# Comparing minibinder variants against a DUF2185 protein

The target is a DUF2185 domain-containing protein from Alphaproteobacteria.

Target sequence: MDPDWPFDDPPNVAVFTTRQVMKGEHIIDYVAHDDDDGAWQFLNRNVDFEMANAMLVGLSEMVKRDSSLRELADLPLGWCAWREGKGQPWHRSKKEPD

Starting binder: SLNITEQIQQIINVVGGEEIPLEFVPDPEPIDLDDVIRALEKQARILNSETLRRIVSELKKLQ

All structures and outcomes here come from computer prediction, and none has been measured in an assay.

## The binder's helices and the loop before its strand

Step 1, p.Leu22Tyr, is predicted to destabilize the complex. In the starting design, this loop leucine rests against target Ala54, Met55 and Leu56. The variant cannot be placed reliably, so its contacts are unknown, but a large ring with a polar tip may fit poorly on that nonpolar strand. Leu22 stays.

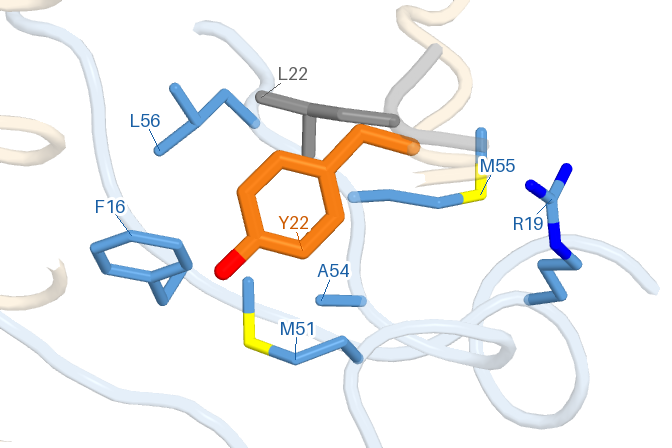
p.Leu22Tyr near target Ala54, Met55 and Leu56, with the old side chain gray, the new one orange and target residues blue. Here and below, any dashes link polar atoms that lie close in one sampled model; the text follows the consensus of the predictions, so the two can differ.

Predicted binding is essentially unchanged in step 2, p.Gln10Arg. Neither side chain makes lasting contact with the target from this spot in the first helix, which probably explains why the added charge matters little. Like every neutral substitution here, it is not carried forward.

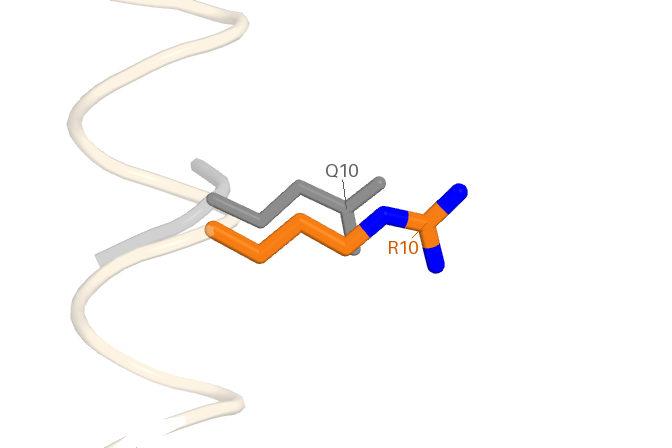
p.Gln10Arg, with no target residue close enough to draw.

With p.Lys42Asn in step 3, computed binding goes down sharply. From the binder's second helix, lysine forms salt bridges with target Asp34, Asp36 and Asp37. The variant's binding mode is uncertain, but a short, neutral asparagine presumably cannot replace a long, positive side chain in this acidic cluster.

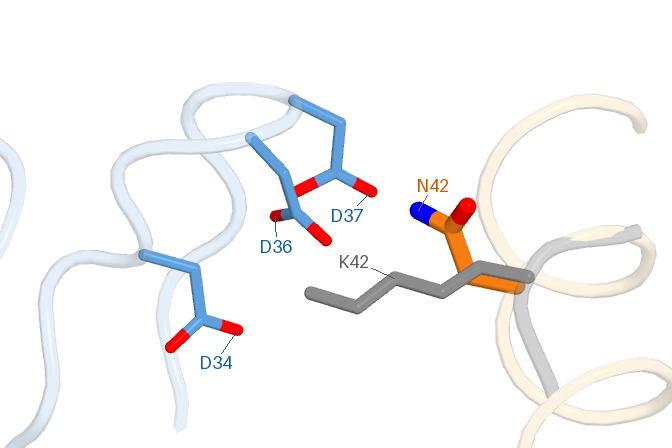
p.Lys42Asn laid onto the earlier design's pose, beside target Asp34, Asp36 and Asp37.

The calculation disfavors step 4, p.Leu52Tyr. This leucine in the third helix has no persistent target contact, and the variant yields no trustworthy pose, so contacts do not explain the result. Tyrosine might disturb the binder's own packing.

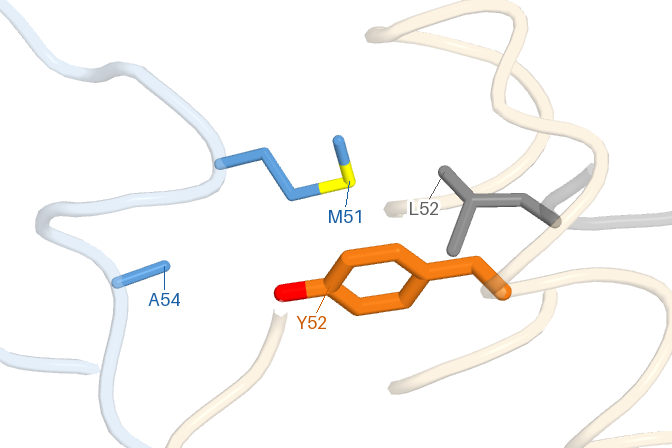
p.Leu52Tyr with target Met51 and Ala54.

## The binder's strand

Step 5, p.Val25Ile, leaves predicted binding about level. Valine lies against target Met22 and Val57, and isoleucine reaches Met55 as well. Elsewhere, binder Leu52 meets target Met51, while binder Lys42 loses its packing against target Asp37. The extra nonpolar surface brings no clear benefit.

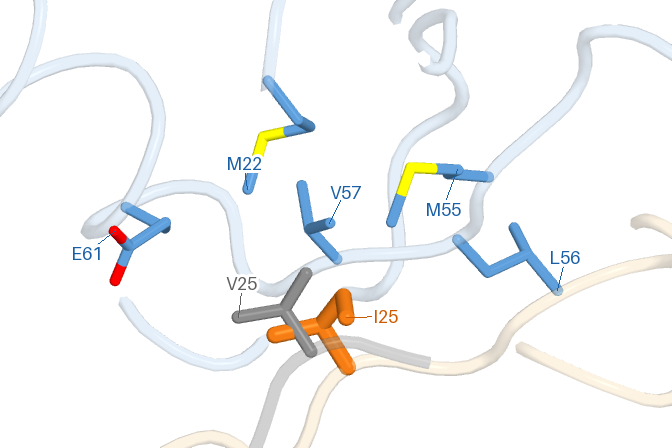
p.Val25Ile among target Met22, Met55 and Val57.

The calculation is similarly indifferent to p.Val25Lys in step 6. Lysine still touches target Met22 and Val57, perhaps because its hydrocarbon stem can stand in for valine, and extends to Glu61 without a salt bridge. Binder Ile31 and Lys42 each lose some packing. Val25 remains in the working design.

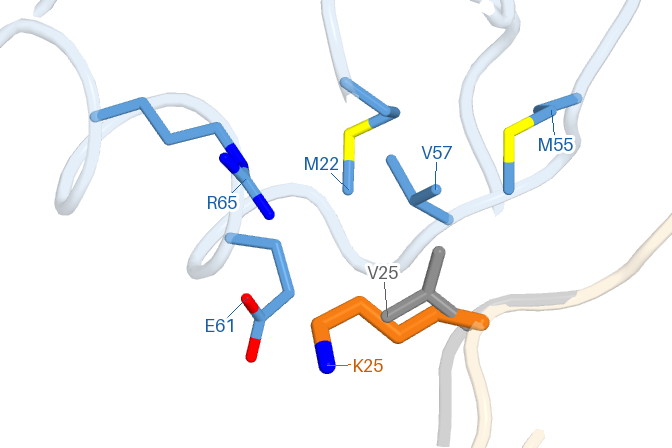
p.Val25Lys alongside target Met22, Val57 and Glu61.

Step 7, p.Phe24Val, is predicted to stabilize the complex greatly. Both side chains sit against target Leu56, but with valine present, binder Val36 reaches that leucine too. A smaller residue that suits a strand may let the second helix settle closer. The gain comes despite losing the salt bridge from binder Glu23 to target Arg19 and some packing by binder Val25 and Lys42. Val24 enters the working design.

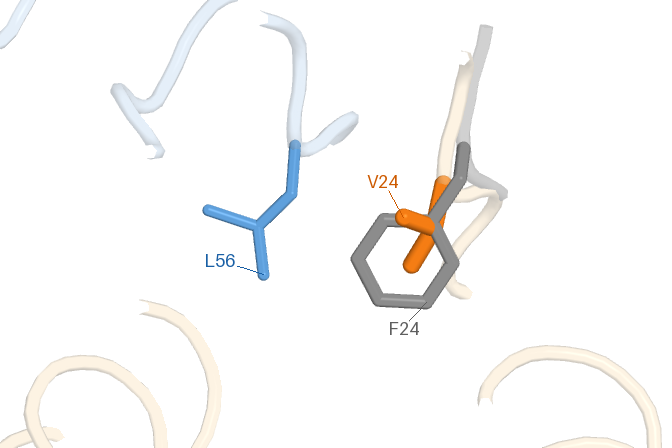
p.Phe24Val next to target Leu56.

## The second helix and the loops flanking the strand

Computed binding goes up strongly in step 8, p.Asp35Ser. Either residue hydrogen-bonds from the second helix to the backbone of target Ala14 and touches Val13, although serine gives up packing against Ala14. Binder Asp32 now packs against target Asn12 and forms a backbone hydrogen bond with it, and the salt bridge of binder Glu23 returns. Serine plausibly supplies the hydrogen bond without the cost of partly burying a charge. It is kept.

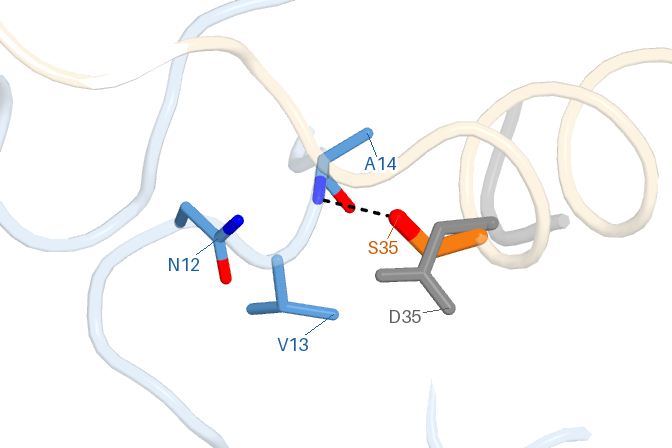
p.Asp35Ser beside target Asn12, Val13 and Ala14.

Step 9, p.Ala39Arg, roughly ties with the working design by the score. Alanine, in the second helix, touches target Phe16. Arginine retains that contact, adds packing against target Ala14, Ala39 and Leu56, hydrogen-bonds to the Ala14 backbone and forms a salt bridge with target Asp37. The cost of immobilizing and desolvating it may cancel these gains, and the binder keeps alanine.

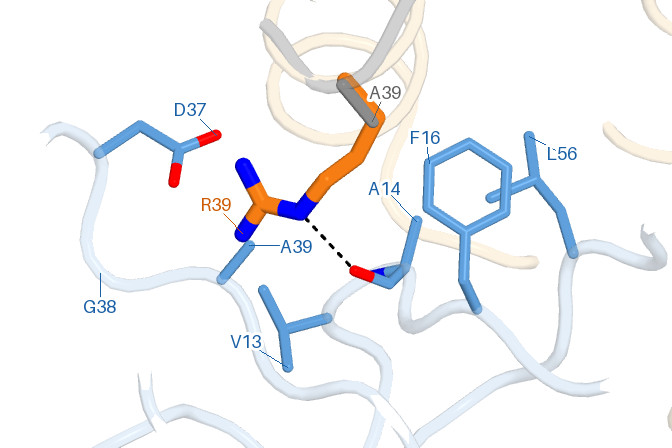
p.Ala39Arg amid target Ala14, Phe16, Asp37 and Leu56.

Predicted binding is reduced by p.Leu22Met in step 10. The binder's leucine now contacts target Met51, Ala54, Met55 and Leu56. Methionine trades Met55 for target Phe16, and binder Glu29 comes away from target Asn12. Together with the tyrosine result, this suggests that leucine's compact, branched shape matters as well as its hydrophobicity.

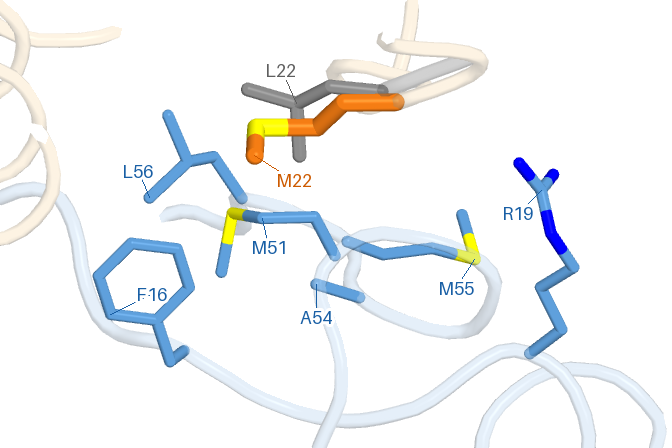
p.Leu22Met with target Phe16, Met51, Ala54, Met55 and Leu56.

In step 11, p.Glu29Pro, computed binding hardly moves. The loop glutamate leans on target Asn12, whereas proline only grazes it. That contact seems to be worth little, and stiffening the loop here offers no evident advantage.

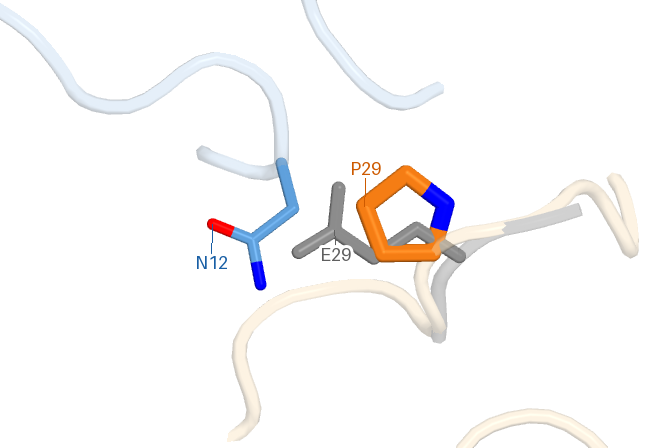
p.Glu29Pro near target Asn12.

Step 12, p.Asp32Glu, is inferior by the score. Both loop residues touch target Asn12 and hydrogen-bond to it backbone to backbone. Binder Ser35 gains packing against target Ala14, while binder Glu29 loses its contact. These shifts do not readily explain the decline; the shorter aspartate may better support the loop's entry into the second helix.

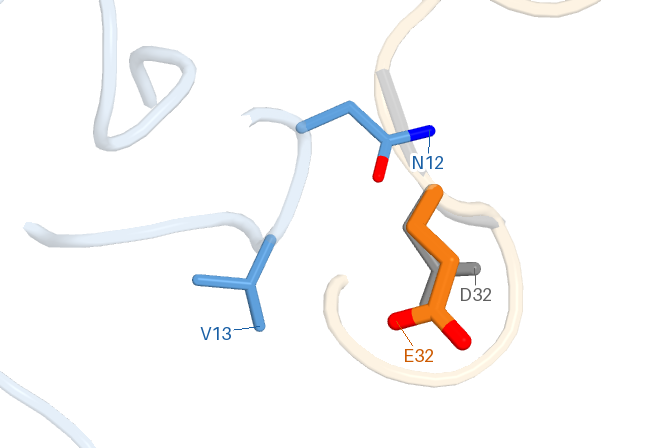
p.Asp32Glu beside target Asn12 and Val13.

Computed binding goes down with p.Arg38Phe in step 13. This arginine in the second helix only brushes target Asp37, and phenylalanine finds no consistent partner. Binder Lys42 and Glu29 also lose packing. A positive charge near the acidic cluster may help even without close contact, while an exposed aromatic ring offers little.

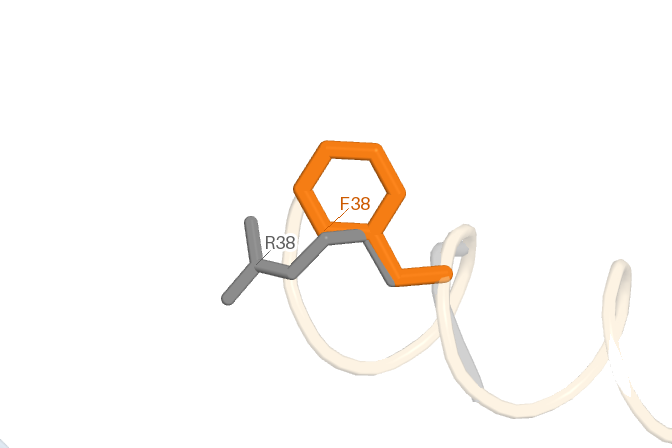
p.Arg38Phe, with no target residue within drawing distance.

Step 14, p.Asp27Gly, is favored by the calculation. The loop aspartate holds a negative charge close to target Glu61, whereas glycine just skims target Gly58, Ser60 and Glu61. Binder Val25 gains a backbone hydrogen bond with target Gly58, and binder Leu52 meets target Met51, though binder Glu29 loses its contact. Relief of repulsion and a more accommodating backbone could both contribute. Gly27 joins the working design.

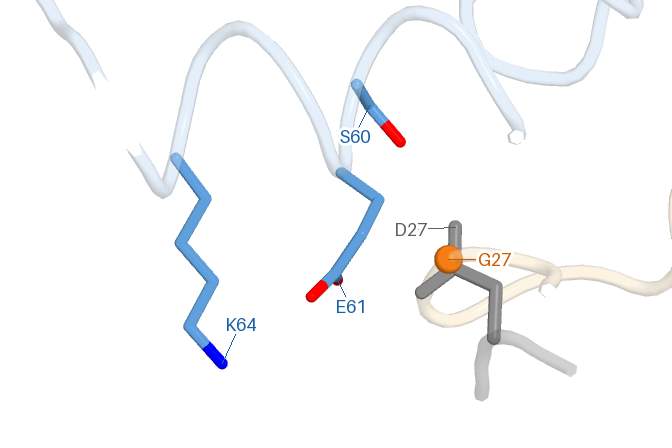
p.Asp27Gly near target Ser60, Glu61 and Lys64.

## Around the paired strands

Step 15, p.Val36Tyr, is predicted to destabilize the complex severely. From the second helix, valine rests on target Leu56. Tyrosine touches both Leu56 and target Ala14, and binder Ala39 also reaches Leu56. However, binder Glu23 and Val25 lose their backbone hydrogen bonds to that leucine, and binder Leu22 no longer packs against it. The large ring appears to wedge the paired strands apart.

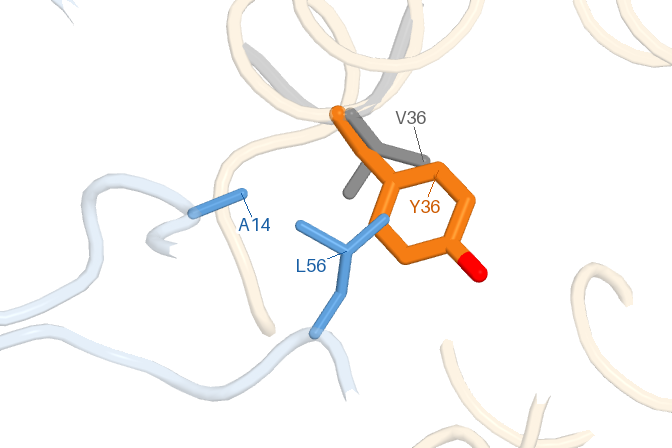
p.Val36Tyr with target Ala14 and Leu56.

Predicted binding stays about the same with p.Val25Glu in step 16. The backbone hydrogen bonds to target Leu56 and Gly58 survive. Glutamate gives up packing against target Met22 and Val57 and gains a salt bridge with target Arg65, but also approaches the like charge of Glu61. These effects may offset one another, and valine stays.

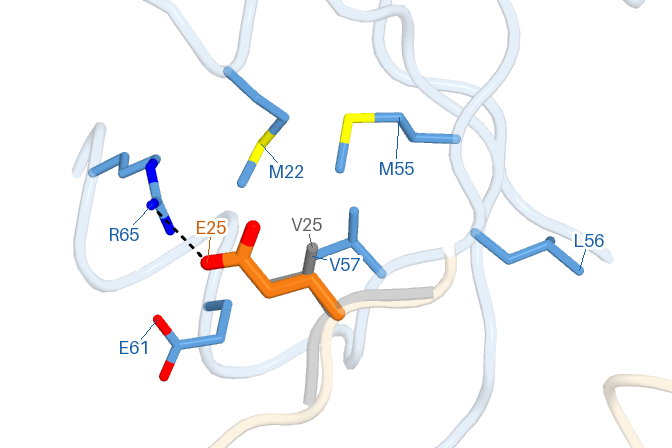
p.Val25Glu among target Met22, Val57, Glu61 and Arg65.

## The interface as a whole

The best design overall is p.Phe24Val + p.Asp27Gly + p.Asp35Ser. It is far superior to the start by the score, and its interface is predicted with confidence.

Final binder: SLNITEQIQQIINVVGGEEIPLEVVPGPEPIDLDSVIRALEKQARILNSETLRRIVSELKKLQ

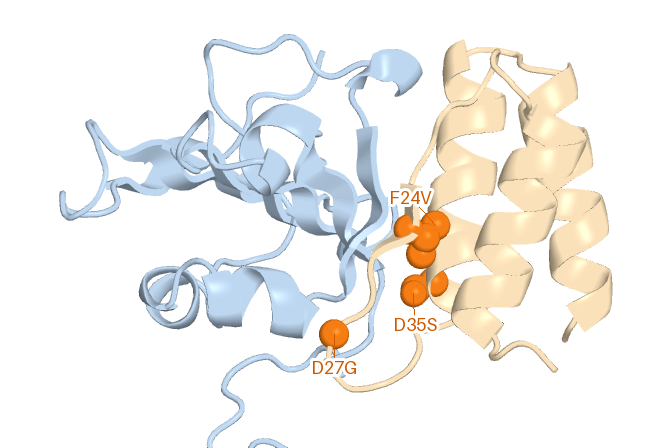
The final complex, with the target pale blue, the binder pale orange and side chains that differ from the start as orange spheres.

The predictions favor a binder strand paired closely with the target's, with binder Glu23 and Val25 hydrogen-bonded to the backbone of target Leu56, and Val25 to Gly58 as well. Around this pairing, they prefer modest, branched nonpolar side chains: leucine at binder position 22 and valine at 24 and 36. The aromatic residues compared at these positions all fare worse, as does methionine at 22. Position 25 accepts valine, isoleucine, lysine or glutamate, probably because its backbone does most of the work.

Among the binder's polar positions, the predictions favor Lys42 facing target Asp34, Asp36 and Asp37, with binder Arg38 nearby. They also favor a small, neutral hydrogen-bonding residue at 35, aspartate over glutamate at 32, and glycine over aspartate at 27, opposite target Glu61. For predicted binding, avoid crowding the strand pair, removing positive charge near the acidic cluster or putting tyrosine at binder position 52.